Reshaping a minibinder for an Enterococcus NUDIX protein

The starting design is an 85-residue minibinder that lays its third strand alongside a strand of its target, a NUDIX domain-containing protein from Enterococcus. The binder's second helix rests against a neighboring, largely hydrophobic surface. All structures and effects on binding described here are computed, and none has been tested experimentally.

Target sequence: METNDLRMVEENFQFDIQASGILWNEETDAILLSRENNEQGIQVLPGGAVKRFETSQQAVVREMLEETGYETKIVRLLALIESTFSIEENTDKTYQQINFVYLLKRVAHSDRHKIVASEEKVRPI

Starting binder: MKKYYLDIDASKDKKGNYNIKIDLEDENGKKISIEEIIKKALEILKKLGIPFNPKSLQSIIAFLYALLIILSKKGQVLIRYKVKK

Structure prediction before any mutation:
């Protein structure tokens, strides 16, 4: 059951808080990127909107499990991204986000149970 | 752990090119040369099959992620960016 995102929506302005994760594969020195379809068709860090009554750490672990099936744990906070942008479909509307970016590590022998699909978590950053 | 402040301003001109201004400072406000960091970020994009294209917002965002990856090895980063159509 989905709770409401921490989001403020006005006619020409939208604010939310995002949590994203970098899951590093030490053997290949590669990071996991999401290829979920979005308006811009780009590869992005897995993650999504922080919901009411959860921390950004809880949000990124939840989103990682939902999007990739990996159970992960927080290693540390890597970055805070303050962004302001508009999209081509409505240049009068401004989006503002704060994105908490965490370094993650996979929990060994992660559960392979079915993945709860994330329906609307991919947003431009 | 060291902290860095990265400011990226990208705005699209009438010809469709994004004009990108990048500033990097340490926590004391001292400017840090970004030339090597940019070079490494472009190498990451190349490895991912996403060559840098200044006309593509998608490419600018991917470039931001590459910068984040590199800088995260040095410390925490506060990133501020503005992107217009």
């Amino acid at each position: 059951m989905e709770t409401n995102d921490l989001r403020m929506v006005e006619e020409n302005f939208q604010f939310d808080i995002q949590a994203s994760g970098i899951l590093w594969n030490e053997e290949t020195d590669a990071i996991l990127l999401s290829r979920e379809n979005n308006e811009q068709g780009i590869q992005v860090l897995p993650g999504g909107a922080v919901k009411r009554f959860e921390t950004s750490q809880q949000a990124v672990v939840r989103e990682m499990l939902e999007e990739t099936g990996y159970e992960t744990k927080i290693v540390r906070l890597l970055a805070l991204i303050e962004s302001t942008f508009s999209i081509e479909e409505n240049t009068d509307k401004t989006y503002q986000q704060i994105n908490f970016v965490y370094l993650l590590k996979r929990v060994a022998h992660s559960d392979r149970h079915k993945i709860v699909a994330s329906e609307e978590k991919v947003r431009p950053i | 752990m060291k902290k860095y402040y990265l400011d990226i301003d990208a705005s699209k001109d009438k010809k469709g090119n994004y004009n990108i201004k990048i500033d990097l400072e340490d926590e004391n406000g001292k400017k840090i040369s970004i030339e090597e960091i940019i070079k490494k970020a472009l190498e990451i994009l190349k490895k991912l099959g996403i060559p840098f294209n200044p006309k593509s917002l998608q490419s600018i965002i991917a470039f931001l992620y590459a910068l984040l990856i590199i800088l995260s090895k040095k410390g925490q980063v506060l990133i501020r960016y503005k992107v217009k159509k």

Binder residues V77, I79, Y81 and V83 make backbone hydrogen bonds along the target from L78 to S86. On the second helix, Y65, L68 and I69 cover target residues including V44, V101 and I31. Each variant is made from the best design so far and compared with it.

What does Q76N do at the start of the binder's third strand? The modelled interface deteriorates. Q76 hydrogen bonds to the backbone of target L77, and asparagine may be too short to reach, though the variant cannot be placed reliably enough to tell.

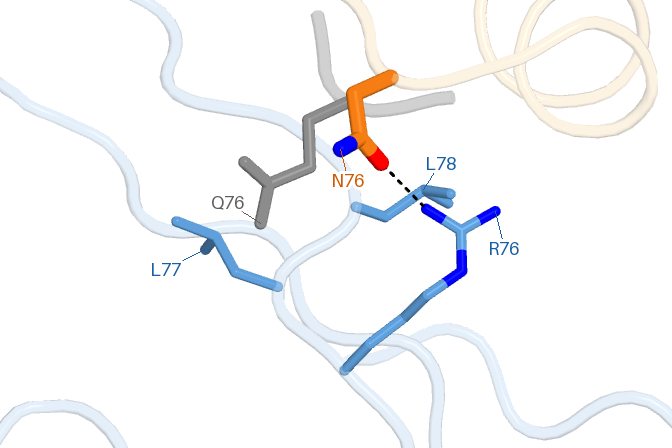
Binder substitution Q76N near target R76, L77 and L78, with the old side chain gray, the new one orange and target residues blue. In every panel, a dashed line is a polar contact in that particular model; only those that persist from model to model count as bonds in the text.

How does V77D fare, one position along? It is predicted to be strongly deleterious. V77 pairs with the backbone of target L78 and L80, while the variant has no dependable pose. Aspartate is a poor strand former, and its charge probably sits badly among these leucines.

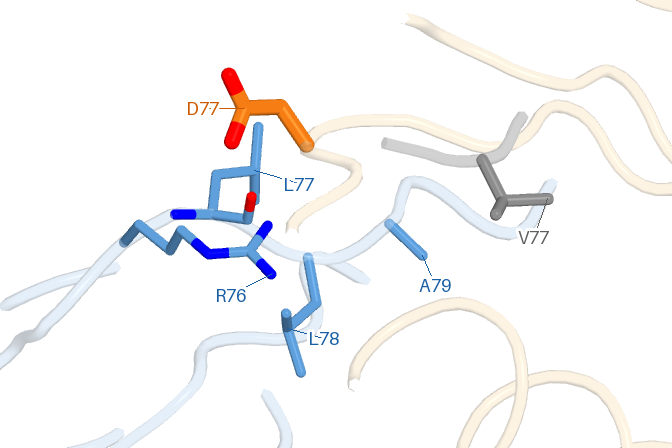
V77D, laid onto the earlier design's pose, beside target R76, L77, L78 and A79.

What about I69N, on the second helix? The modelled interaction gets much weaker. I69 lies against target I31, and a polar amide is presumably a poor cover for that greasy surface. The variant's position is uncertain.

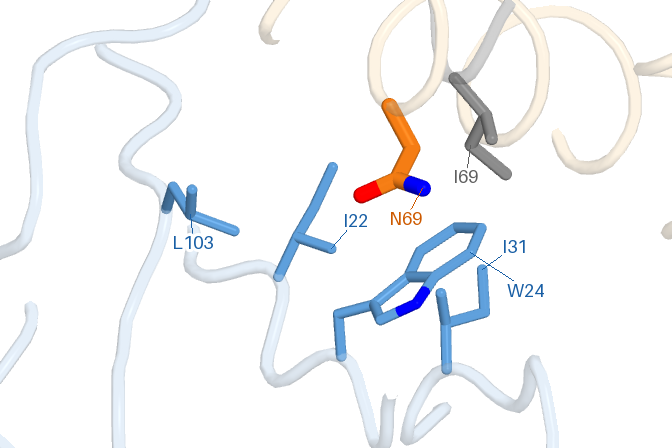
I69N with target I22, W24, I31 and L103.

Does K85F change things at the binder's tail? It is predicted to diminish binding. The lysine rests against target T91, and a ring may suit this polar loop less well, but no trustworthy arrangement emerges to confirm that.

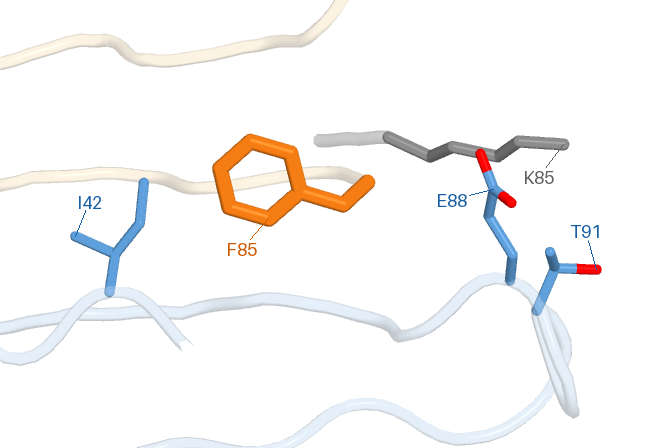
K85F near target I42, E88 and T91.

What happens with I79W, in the middle of the paired strand? The modelled interface deteriorates sharply, leaving the pose in doubt. I79 bonds to the backbone of target L80 and E82 and nestles against target I81, where an indole is probably too bulky. After all these losses, the starting design still stands.

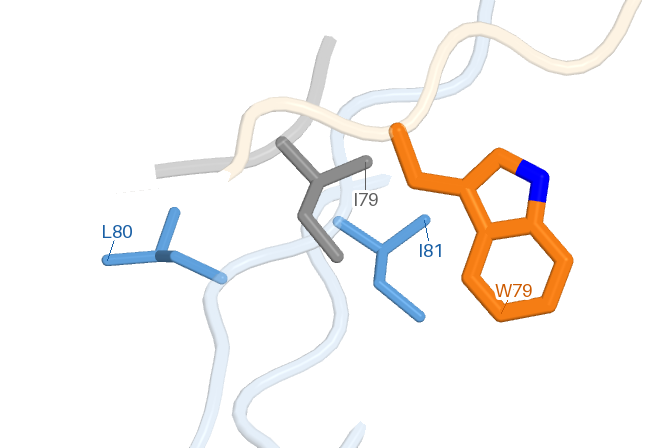
I79W beside target L80 and I81.

How does the strand respond to Y81F? The modelled interaction gets much stronger, and this becomes the best design so far. The ring keeps its backbone bonds to target E82 and T84 and its contact with S83, but trades target I81 for F85. Shedding the hydroxyl plausibly lets it settle into nonpolar surroundings. The gain comes despite the loss of binder K12's salt bridge to target E88 and binder S72's hydrogen bond to target R76.

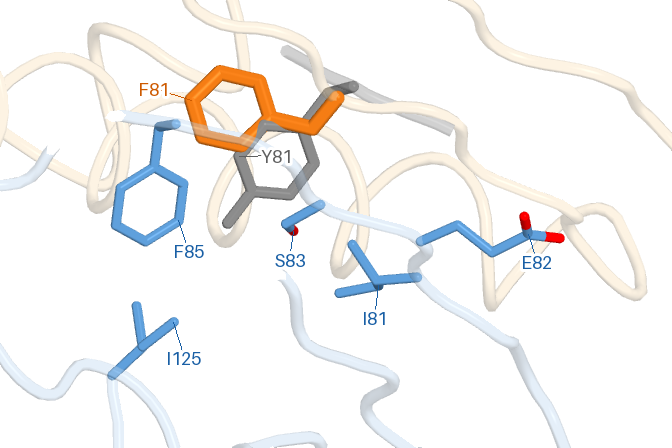
Y81F among target I81, E82, S83, F85 and I125.

What follows from L64W on the second helix? It is predicted to diminish binding greatly, so leucine stays. Either side chain touches target I81, but with tryptophan, binder Y65 loses that residue and binder I50 and Q58 lose target I42. The large ring may prop the helix away from the surface.

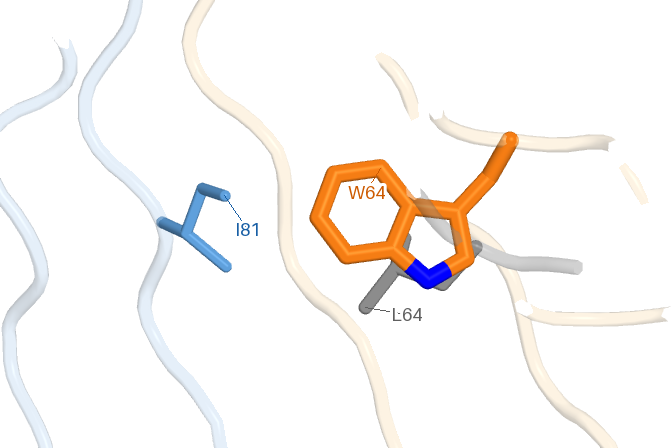
L64W next to target I81.

And L78F, back on the strand? The modelled interface improves, and the substitution is carried forward. Phenylalanine leans on target L80 as leucine did, perhaps covering it more fully, although binder Q58 loses touch with target G41.

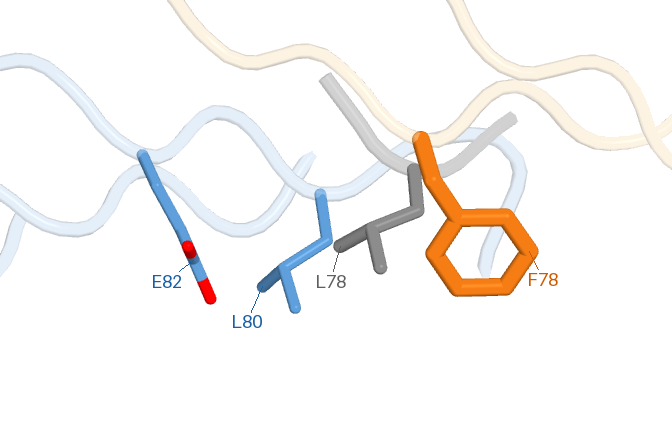
L78F with target L80 and E82.

What do A62V, F81H and V83F do together? They are predicted to be deleterious and are dropped. The binder shifts, and helix position 62 goes from grazing target I42 and V44 to grazing L33. On the strand, H81 gains a hydrogen bond to target S83, but both it and F83 lose contact with target F85, and F83 also gives up the backbone bond to S86. Uncovering F85 is a plausible cost, though no single substitution can be blamed.

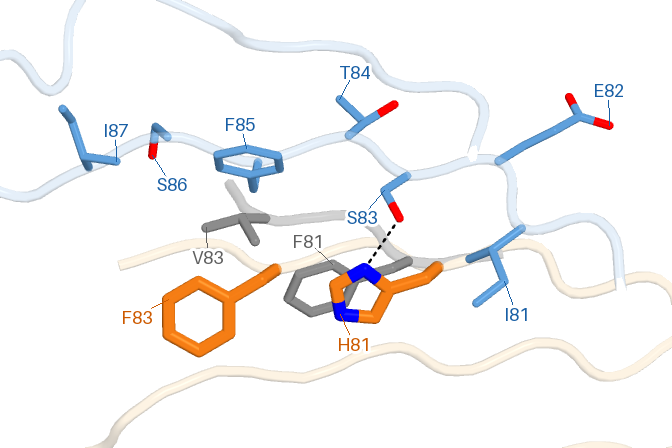
F81H and V83F along target residues I81 to I87.

How does the combination of L48K, L68I and V83Y compare? It is predicted to be neutral and is not kept. On the first helix, K48 leaves target L33 and only brushes Q43. Binder I68 holds target A79 and I81 but loses V101, while binder Y83 preserves valine's backbone bonds and contact with target F85. Gains and losses along the second helix may roughly cancel.

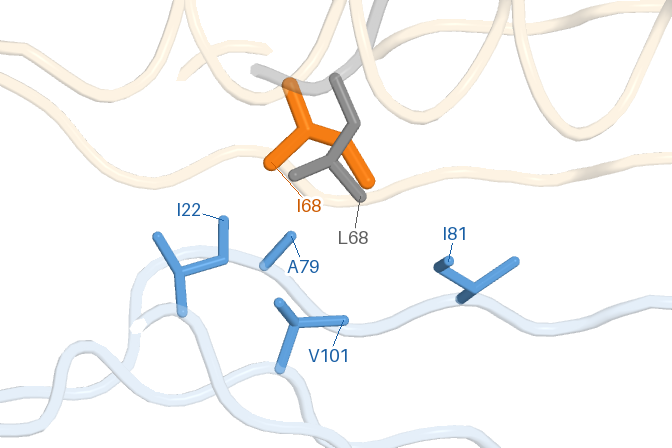
L68I among target I22, A79, I81 and V101.

What about L48G by itself? The modelled interaction gets weaker, so it too is set aside. Glycine loses target L33 and just skims R123. The lysine variant lost L33 as well, with similar changes elsewhere, so that contact hardly explains the result. Glycine's tendency to loosen a helix may matter more.

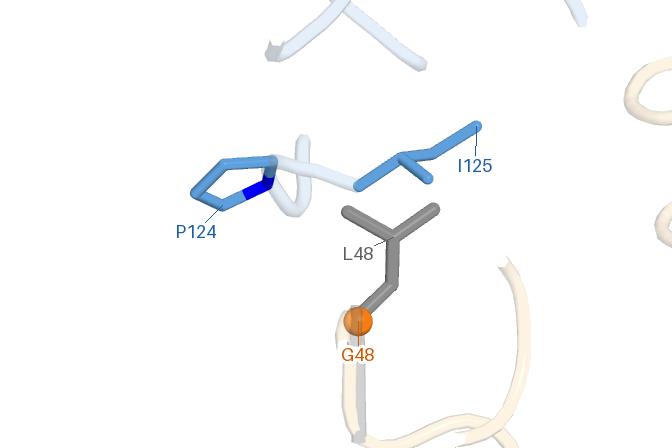
L48G near target P124 and I125, with the old binder laid onto the new pose.

Where do L48I, L57V and L68M lead? Together they are predicted to boost binding, giving a new best design so far. Binder I48 keeps target L33 and adds E120. At the start of the second helix, V57 stays against target F85 and gains a backbone hydrogen bond with E88. Binder M68 keeps target A79 and V101 and exchanges I81 for I22, a reach that suits flexible methionine. Binder K47, Q58 and L64 also gain contacts, and the credit belongs to the set.

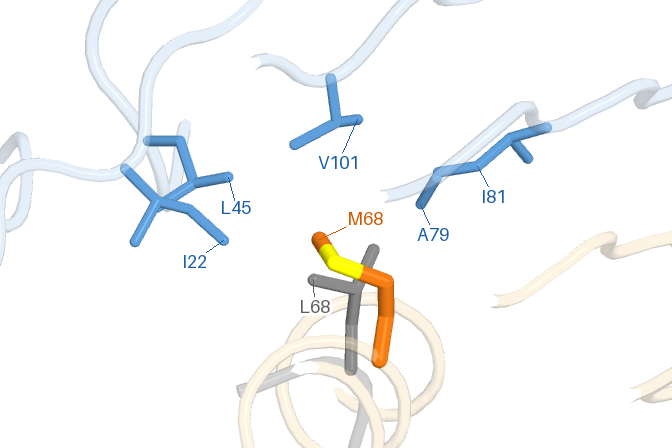
L68M surrounded by target I22, L45, A79, I81 and V101.

What is the effect of Y65D on the second helix? The modelled interface is about as good as before, and tyrosine is retained. Y65 touches target V44, L45 and I81 and hydrogen bonds to N99, whereas aspartate keeps only V44. The contacts do not explain why this costs so little.

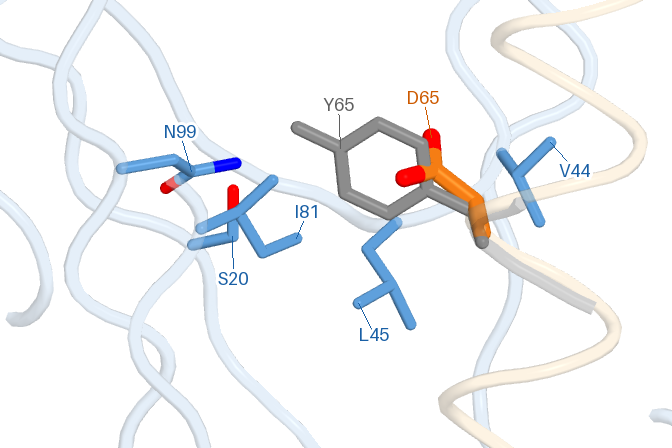
Y65D with target S20, V44, L45, I81 and N99.

How do Y18K, Q58K and I79Y work as a group? They are predicted to be strongly deleterious, and no reliable pose is found. Beforehand, Y18 on the second strand only grazes target E88, Q58 lies against target G41 and I87, and I79 against target I81. Given the tryptophan result, a ring at 79 is the natural suspect, though it is not isolated here.

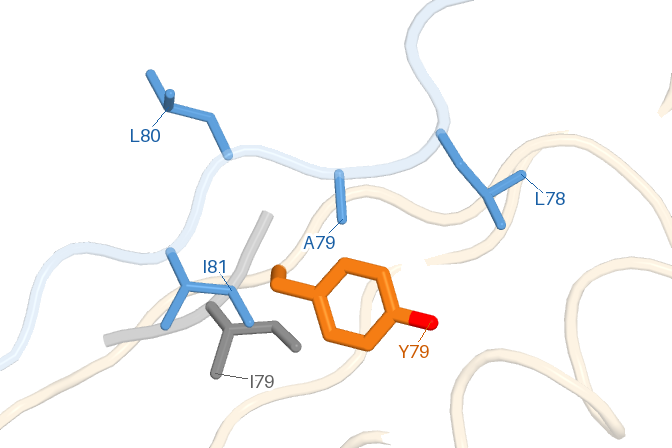
I79Y beside target L78, A79, L80 and I81.

Does K74F matter, at the end of the second helix? Predicted binding hardly moves, and lysine stays. K74 scarcely reaches target I125, and phenylalanine finds no lasting partner. Some first-helix contacts around target E120 to V122 disappear without evident cost.

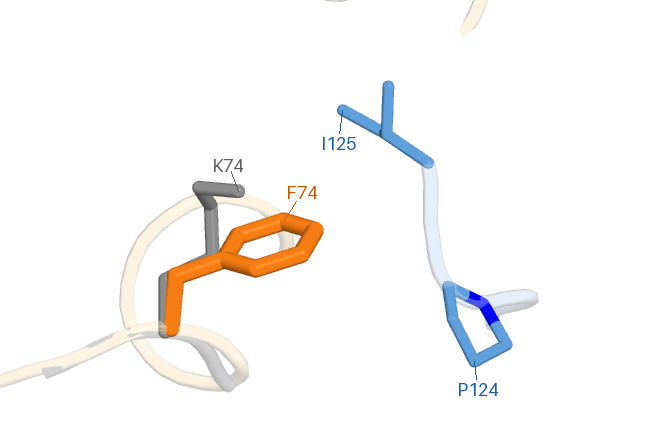
K74F near target P124 and I125.

And its neighbor, K73Q? This is also predicted to be neutral and is not adopted. K73 lies against target W24 and forms a salt bridge with D29, while glutamine only brushes target W24, V122 and R123. The salt bridge seems dispensable, perhaps because water competes for it.

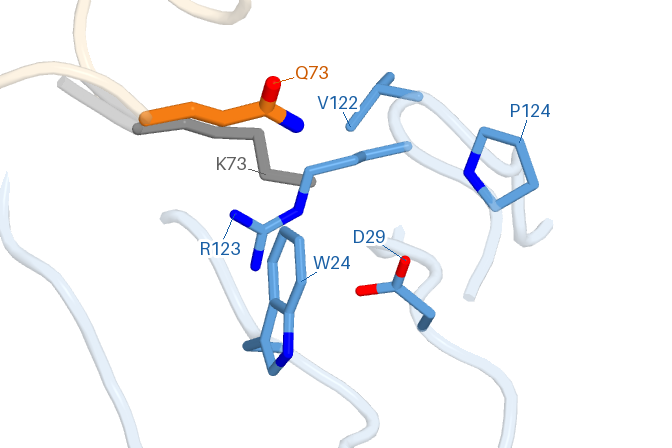
K73Q with target W24, D29, V122, R123 and P124.

What comes of M1Q, Q58K and K85T? The modelled interaction stays about level, and the best design so far is unchanged. Binder Q1 replaces packing against target R76 with a hydrogen bond, and binder K58 adds target Q40 to G41 and I87. Binder T85 loses the hydrogen bonds that lysine now makes to target D92 and T94. Lysine at 58 is tolerated here, which makes it a less likely cause of the earlier large loss.

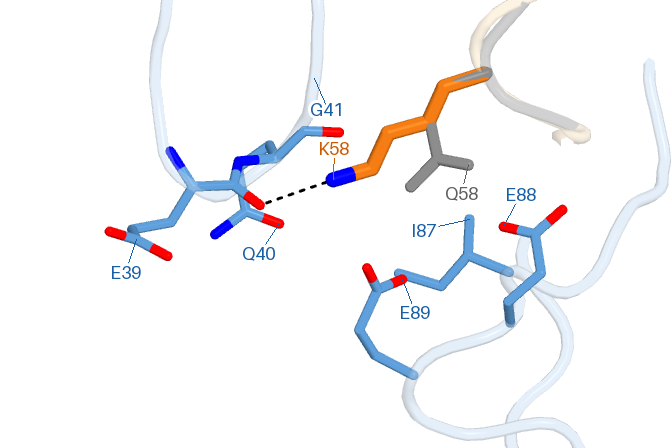
Q58K between target E39 to G41 and I87 to E89.

What about V57T, I70F and K85E? The modelled interface deteriorates, and the set is discarded. Binder T57 keeps target F85, adds I87 and bonds to the backbone of S86 instead of E88. Binder I70 only skims target I125, and F70 has no steady partner. Binder E85 trades its bonds to target D92 and T94 for contact with T91. Threonine lost those bonds too, so repulsion from target D92 is a possible added cost, though the substitutions cannot be separated.

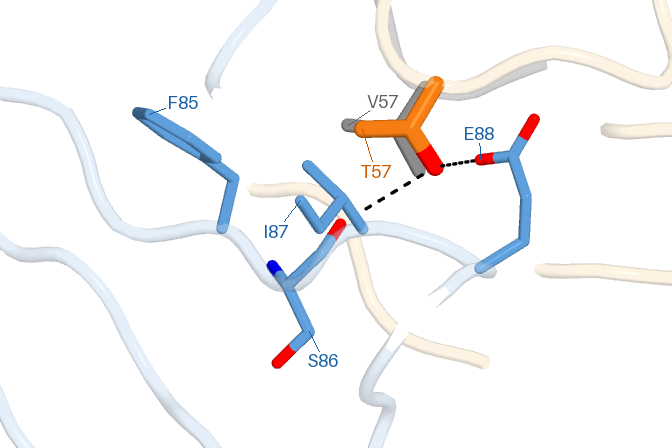
V57T with target F85, S86, I87 and E88.

What does I70Y do alone? It is predicted to be neutral, and isoleucine remains. Tyrosine gives up the faint contact with target I125 and makes no stable new one, suggesting that this helix position is peripheral.

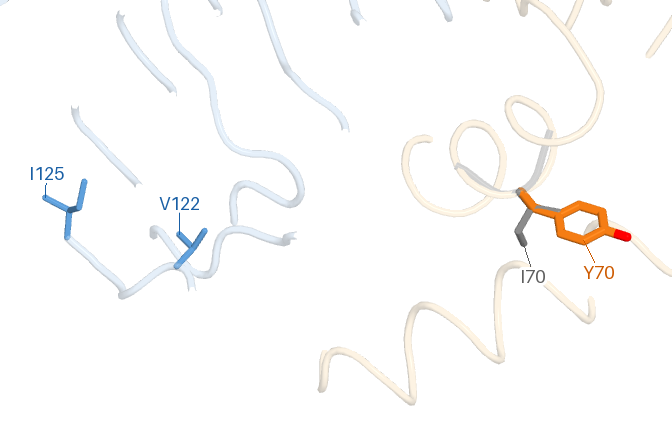
I70Y near target V122 and I125.

The best design overall carries L48I, L57V, L68M, L78F and Y81F. It is predicted to bind far better than the start, with a confidently modelled interface.

Final binder: MKKYYLDIDASKDKKGNYNIKIDLEDENGKKISIEEIIKKALEILKKIGIPFNPKSVQSIIAFLYALMIILSKKGQVFIRFKVKK

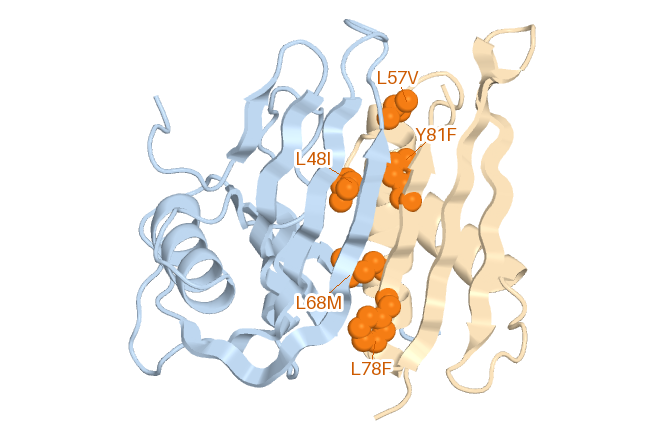
The final complex, with the target pale blue, the binder pale orange and side chains that differ from the start as orange spheres.

For this target, the predictions favor a binder strand paired along target L78 to T84. That strand does best with glutamine at 76, compact branched side chains at 77 and 79, phenylalanine at 78 over target L80, and phenylalanine at 81 beside target F85. On the helices, they favor leucine at 64 against target I81 and isoleucine at 69 against target I31, with I48, V57 and M68 supported as a nonpolar set.

The models argue against tryptophan at binder positions 64 and 79, aspartate at 77, asparagine at 69 or 76, glycine at 48 and phenylalanine at 85. Positions 65, 70, 73 and 74 tolerate the substitutions tried. Overall, the predictions favor intact strand pairing and well-fitted hydrophobic side chains more than any particular salt bridge.